Substitutions in a minibinder against FAD synthase

The target is FAD synthase from a Thermoproteota archaeon.

Target sequence: MGKKVLVAGTFDILHPGHARMLQYAKKLAGNGGELVVVVARDENVKRFKGREPILPEEERVFLVSCLKPVDRAVLGDPGDPLAIIEREKPDIIALGYDQWPDEKWLRSELEKRSVRCQIVRLPKFGSPHDSSSEIVKQIVKIFCEERSLREG

Starting binder, the initial reference: SDEEKAERSEKDWQAKYAAIEAAGGDYDKKAELYKDLSADLLEEIKTGDPAGQKLARWFLIELIFVYD

This is the structural model for those sequences.
Amino acid sequence: MGKKVLVAGTFDILHPGHARMLQYAKKLAGNGGELVVVVARDENVKRFKGREPILPEEERVFLVSCLKPVDRAVLGDPGDPLAIIEREKPDIIALGYDQWPDEKWLRSELEKRSVRCQIVRLPKFGSPHDSSSEIVKQIVKIFCEERSLREG
Amino acid sequence: SDEEKAERSEKDWQAKYAAIEAAGGDYDKKAELYKDLSADLLEEIKTGDPAGQKLARWFLIELIFVYD
Repeated sequence: MGKKVLVAGTFDILHPGHARMLQYAKKLAGNGGELVVVVARDENVKRFKGREPILPEEERVFLVSCLKPVDRAVLGDPGDPLAIIEREKPDIIALGYDQWPDEKWLRSELEKRSVRCQIVRLPKFGSPHDSSSEIVKQIVKIFCEERSLREG
Repeated sequence: SDEEKAERSEKDWQAKYAAIEAAGGDYDKKAELYKDLSADLLEEIKTGDPAGQKLARWFLIELIFVYD
């Protein structure tokens, strides 16, 4: 019997690390399962990071919904971040390798809301461009620093 | 004031998250920095005033959702 797997993130500039993580998460759902991806809202990203995402939430959620392993992409709750987990009632929450190390605290908070699910930590999916910041650094290198030297 | 204190804490947490983003593809460094940030947030949840506790709880949960 398939399982409902939930993954959350900003998913701003999509990169191979996103794709590999989502492929793995879909395999956790199994045959007949569902991968639901929760995409962070602009306001929450801005408050948390101190800057707006590069792409607005409607574009980010649309692009994620188009990824082959993704069954549904939804926007997060603007007020109570755990509310979407209560509504979706996933069997599994998948966390990235480097994402938030204190699994015990998360399990305690979910238990207070009567949410029982497995928390699975994903392996490293190592790739040269597996983060939005590495992609931005490469863009700056190619189009700003190298062009500036040639133009100077 | 409690509001001014919360604003300073929020800026400190944002700065720590910026360091996480700056680590890029270095998963082990990012995991270390995430652990440091989450410890600060847990301490505020434990010992802060009610406004600080609520804000820190929001930030700690949002580490799940704003992940790259």

All structures and binding effects described here are computed predictions, not experimental measurements.

The first design, F59K, replaces binder Phe59, which rests against target Phe48 from helix 3. Predicted binding is essentially unchanged, and the reference stays. Lysine also lies against Phe48, so its hydrocarbon stem may stand in for the ring.

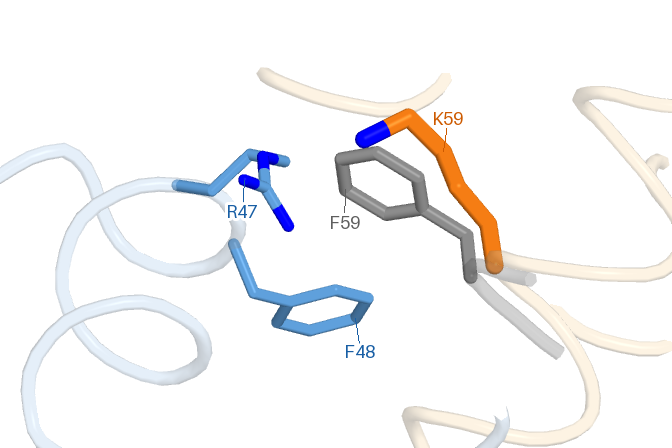
F59K near target Arg47 and Phe48, with the old side chain gray, the new one orange and target residues blue. Dashes in these pictures mark polar contacts in a single prediction; some don't hold up in repeat predictions, and the text doesn't count them.

The next design combines Q14N and L60N. Binder Gln14, in helix 1, hydrogen-bonds to the backbone of target Arg47 and touches Lys49, while binder Leu60 meets target Trp100 and Trp105. The pair is computed to be strongly unfavorable, and no reliable pose emerges. A polar amide probably suits the tryptophans poorly, but the two effects cannot be separated.

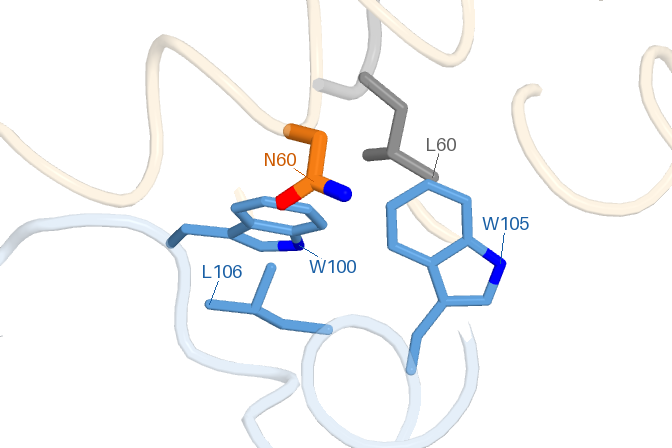
L60N overlaid on the reference pose, with target Trp100, Trp105 and Leu106.

D28E and I61L come together. Binder Asp28, in helix 2, hydrogen-bonds to target Tyr97 and pairs with Lys124; binder Ile61 touches target Pro81, Leu82 and Trp105. The design is level with the reference by the score and is not kept. Leucine preserves the hydrophobic contacts, whereas glutamate makes no lasting contact, suggesting that the bonds from Asp28 are dispensable.

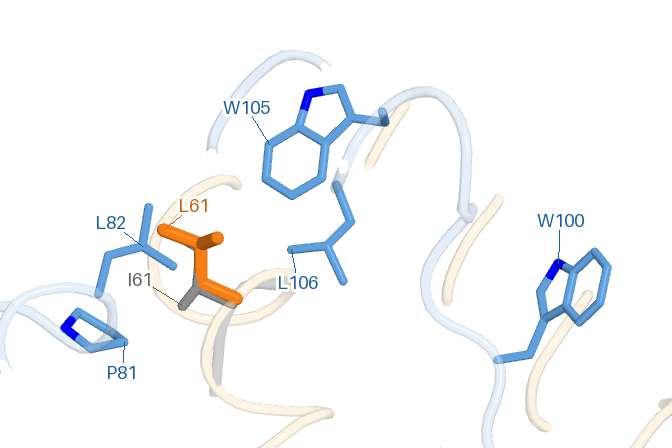
I61L among target Pro81, Leu82, Trp100, Trp105 and Leu106.

Y67H alters the binder's tail, where Tyr67 lies against target Gly96, Asp98 and Gln99, hydrogen-bonding to Asp98 and, backbone to backbone, to Thr10. This design is predicted to bind more tightly and becomes the reference. Histidine retains both bonds and the Gln99 contact. Its smaller polar ring may fit this loop more comfortably.

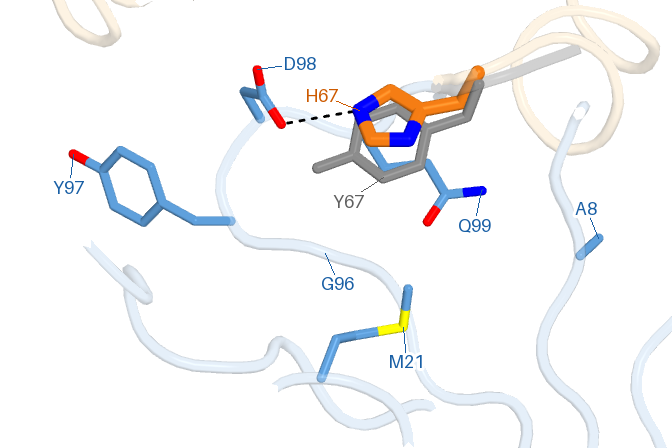
Y67H near target Gly96, Tyr97, Asp98 and Gln99.

E62D shortens binder Glu62 in helix 3, which hydrogen-bonds to target Asn44 and touches Phe48. The result is a poorer predicted binder. Aspartate gives up Asn44 and pairs with target Arg47, which loses its salt bridge to binder Glu10. The longer acid seems necessary to reach Asn44.

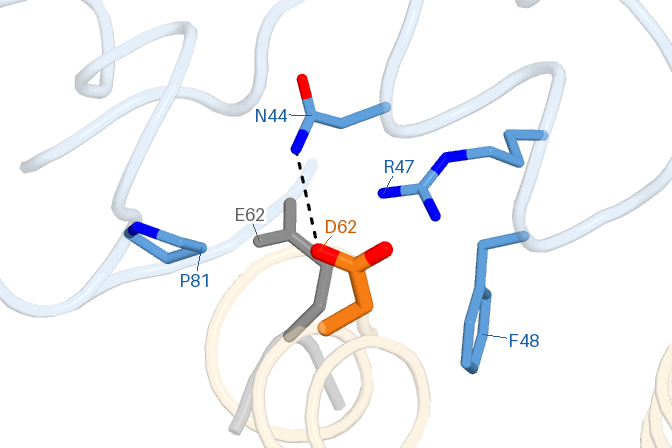
E62D with target Asn44, Arg47, Phe48 and Pro81.

In Y34Q, the residue replaced is binder Tyr34, whose ring meets target Asp98 and Trp100 from helix 2. Predicted binding hardly moves, so tyrosine stays. Glutamine still touches Trp100 and hydrogen-bonds to the Asp98 backbone, perhaps offsetting the lost ring.

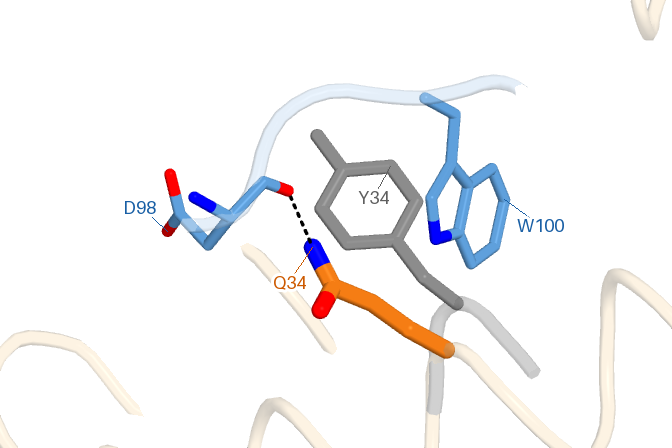
Y34Q beside target Asp98 and Trp100.

Y27R changes binder Tyr27 in helix 2, which contacts target Tyr97, Asp98 and Lys124 and hydrogen-bonds to Asp130. The substitution is computed to be highly favorable and joins Y67H in the reference. Arginine stays against Tyr97 and Lys124 and forms a salt bridge with Asp98. A long cation probably suits a patch with two aspartates within reach.

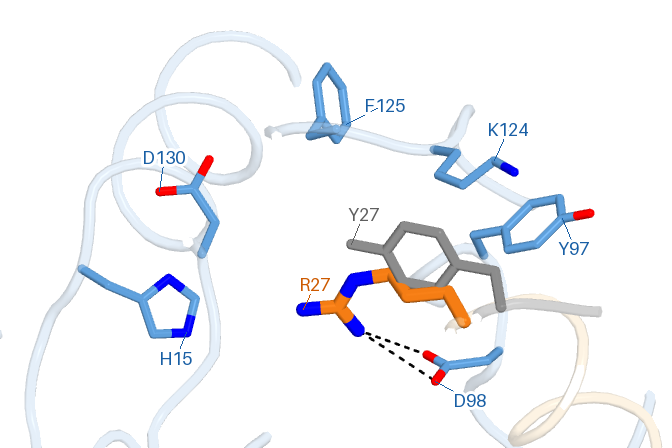
Y27R with target Tyr97, Asp98, Lys124 and Asp130.

I64M and F65Y alter the end of helix 3. Binder Ile64 touches target Pro101 and Leu106, and binder Phe65 sits among target Ala8, Val38, Pro81, Ile84 and Ile85. The design is superior by the score, and both substitutions are carried forward. Methionine reaches target Leu95, while tyrosine keeps most of the ring's contacts and adds a hydrogen bond to the Pro81 backbone. Either change, or both, could account for the gain.

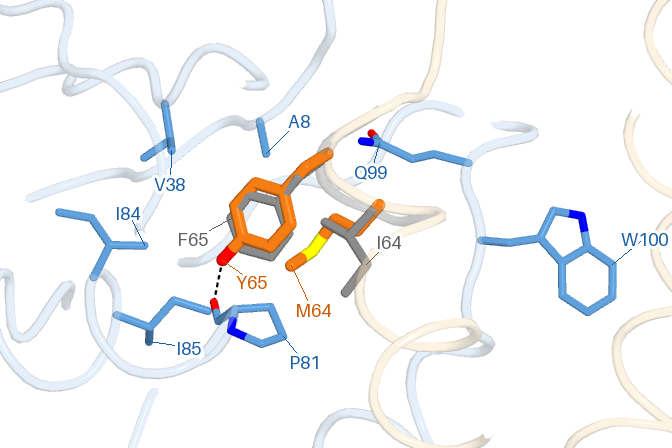
I64M and F65Y among target Ala8, Val38, Pro81, Ile84, Ile85, Gln99 and Trp100.

Q14R is paired with I61L. Binder Gln14 bonds to the backbone of target Arg47, and binder Ile61 meets target Pro81, Leu82 and Trp105. The pair is computed to be neutral and is set aside. Leucine again keeps the same partners. Arginine trades the hydrogen bond for contact with Arg47, which may offset the repulsion between their charges.

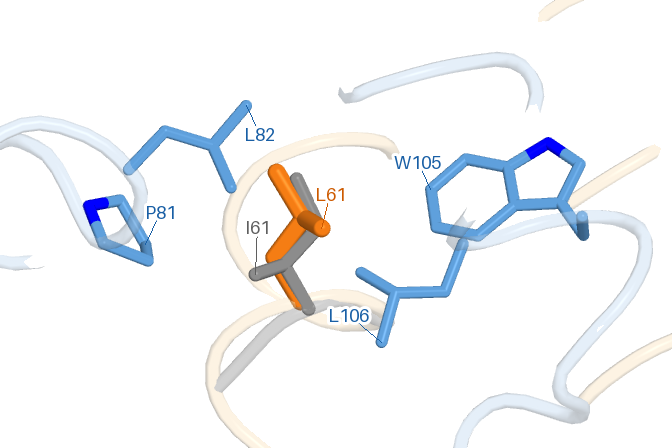
I61L with target Pro81, Leu82, Trp105 and Leu106.

F59R replaces the binder ring that leans on target Phe48. This design is predicted to bind more weakly. Arginine still touches Phe48, but binder Glu62 loses target Asn44. Because lysine was tolerated in the starting design, charge alone is an unlikely cause; the broad guanidinium group may disturb its neighbors.

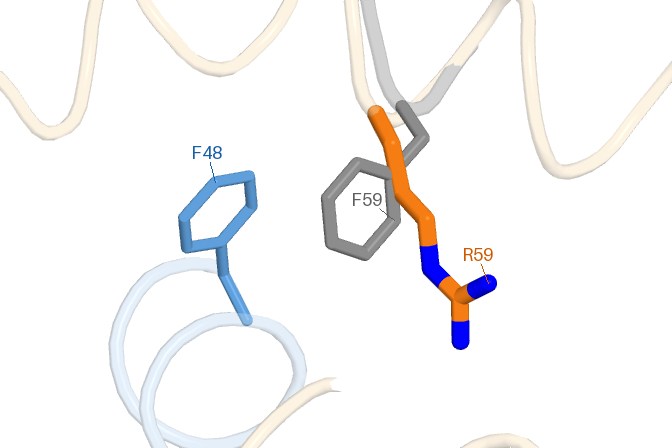
F59R beside target Phe48.

W58Q and F59R change adjacent binder residues: Trp58 spans target Arg47, Phe48 and Pro81, and Phe59 adjoins Phe48. The design is far inferior by the score. Both new side chains only graze the target. The decline exceeds that of F59R alone, suggesting that the large indole supplies packing that glutamine cannot.

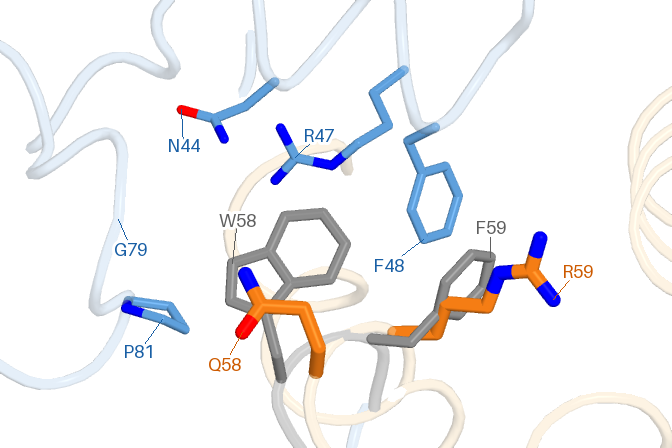
W58Q and F59R with target Asn44, Arg47, Phe48, Gly79 and Pro81.

Q14R now appears alone, replacing the binder glutamine that bonds to the backbone of target Arg47. Predicted binding is about the same, and the reference stands. Arginine lies against Arg47 without that bond, which therefore appears inessential.

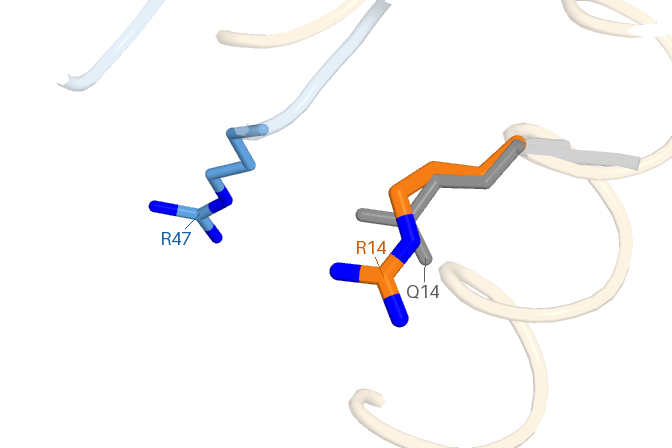
Q14R next to target Arg47.

Another design joins F59R, at the binder's contact with target Phe48, to I61L, at its contact with target Pro81, Leu82 and Trp105. It is a much poorer predicted binder. Both residues keep their partners, although binder Glu10 and Gln14 lose their bonds to target Arg47. I61L appeared harmless in other pairings, and the contacts do not clearly explain why this one fares worse than F59R alone.

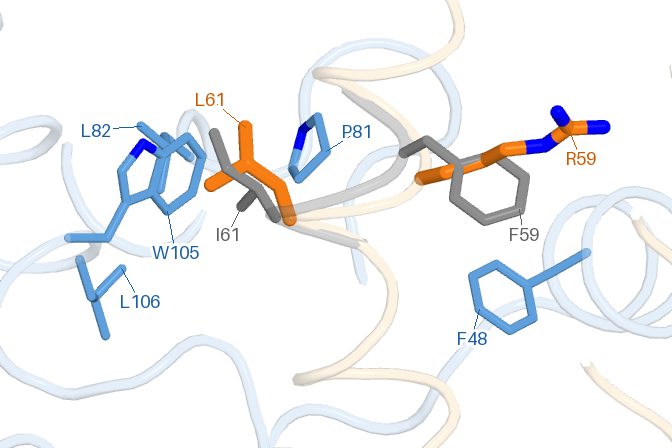
F59R and I61L with target Phe48, Pro81, Leu82, Trp105 and Leu106.

E10L replaces binder Glu10 in helix 1, a salt-bridge partner of target Arg47. The change is computed to be unfavorable. Leucine touches Arg47 and binder Glu7 takes over the salt bridge, but binder Glu62 loses target Asn44. An acid at position 10 may help hold this polar region in register.

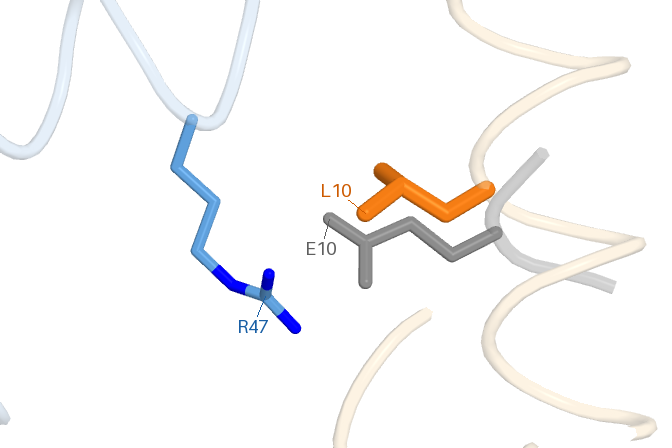
E10L beside target Arg47.

L42K changes binder Leu42, which touches target Trp105 from helix 2. The design is neither superior nor inferior by the score and is not adopted. Lysine keeps that contact and adds a salt bridge to target Asp102, which may be too exposed to water to contribute much.

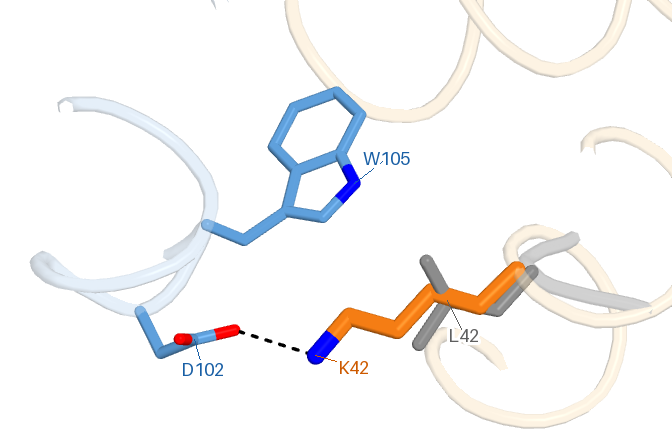
L42K with target Asp102 and Trp105.

L37F enlarges binder Leu37, a helix 2 residue with no persistent target contact. The design is predicted to bind more weakly. Phenylalanine only brushes target Phe48, and binder Glu21 loses its salt bridge to target Arg51. The added bulk may shift the binder's helices.

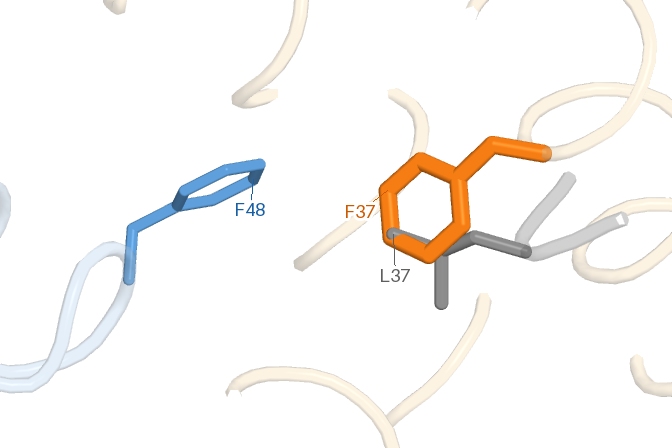
L37F near target Phe48.

V66S acts at the end of helix 3, where binder Val66 contacts target Val45 and Phe48 and bonds through its backbone to Thr10. This is a poorer predicted binder. Serine keeps Thr10 and Phe48 and gains a backbone bond to target Lys49, but loses Val45. The branched nonpolar side chain probably fills this space better.

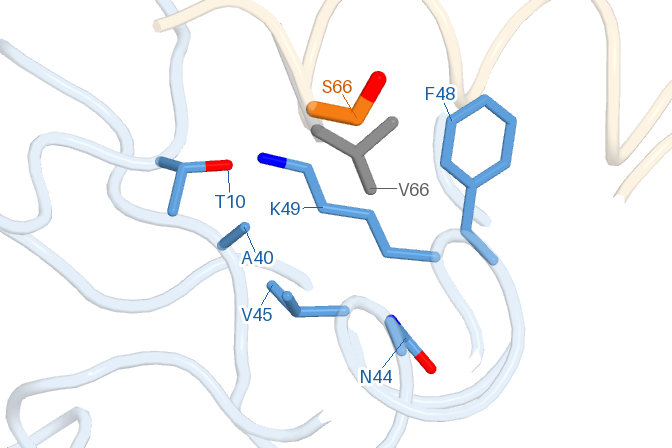
V66S with target Thr10, Val45, Phe48 and Lys49.

M64Q replaces binder Met64, which touches target Leu95 and makes backbone bonds to Gln99 and Trp100. The substitution is computed to be strongly unfavorable. Glutamine keeps these contacts and also reaches target Ala8, so the likely cost is burying a polar amide in a hydrophobic site that accepts isoleucine or methionine.

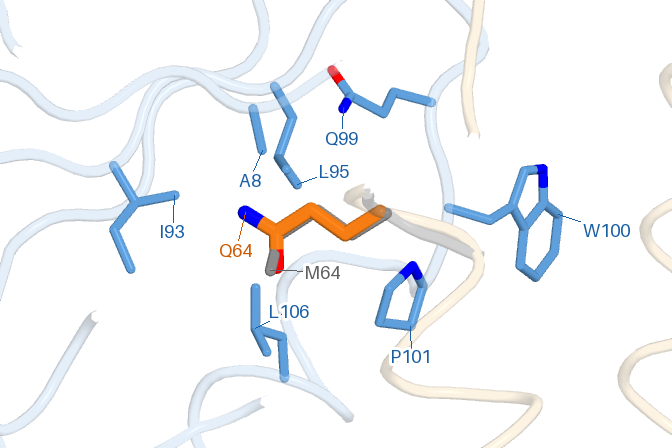
M64Q among target Ala8, Ile93, Leu95, Gln99, Trp100 and Leu106.

The best design carries Y27R, I64M, F65Y and Y67H. It is predicted to bind much more tightly than the starting binder, with a confidently modelled interface in which binder Arg27 now pairs with target Asp130.

Final sequence: SDEEKAERSEKDWQAKYAAIEAAGGDRDKKAELYKDLSADLLEEIKTGDPAGQKLARWFLIELMYVHD

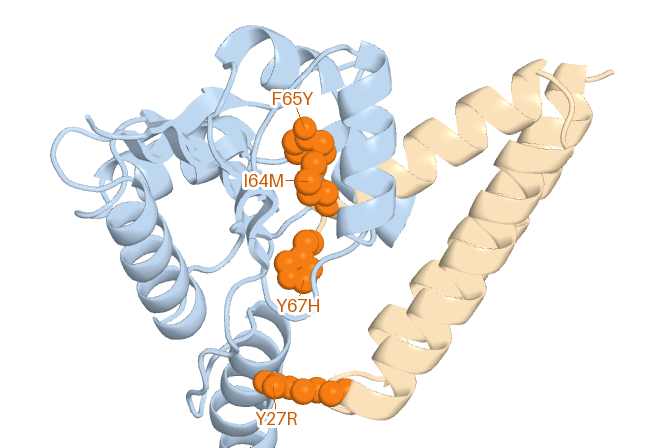
The final complex, with the target pale blue, the binder pale orange and side chains that differ from the start as orange spheres.

The predictions favor a binder anchored by the hydrophobic face of helix 3. On the binder, this means a large aromatic at 58 against target Phe48 and Pro81, aliphatic residues at 60 and 61 by target Trp105, a nonpolar chain at 64, an aromatic at 65 among target Ala8, Val38 and Ile84, and valine at 66 against target Val45. Around this core they favor arginine at 27 near target Asp98 and Asp130, histidine at 67 by Asp98, and glutamates at 10 and 62 for target Arg47 and Asn44. Binder positions 14, 34 and 42 tolerate some variation. The predictions argue against polar replacements at 58, 64 and 66, arginine at 59, a shorter acid at 62, leucine at 10 and added bulk at 37.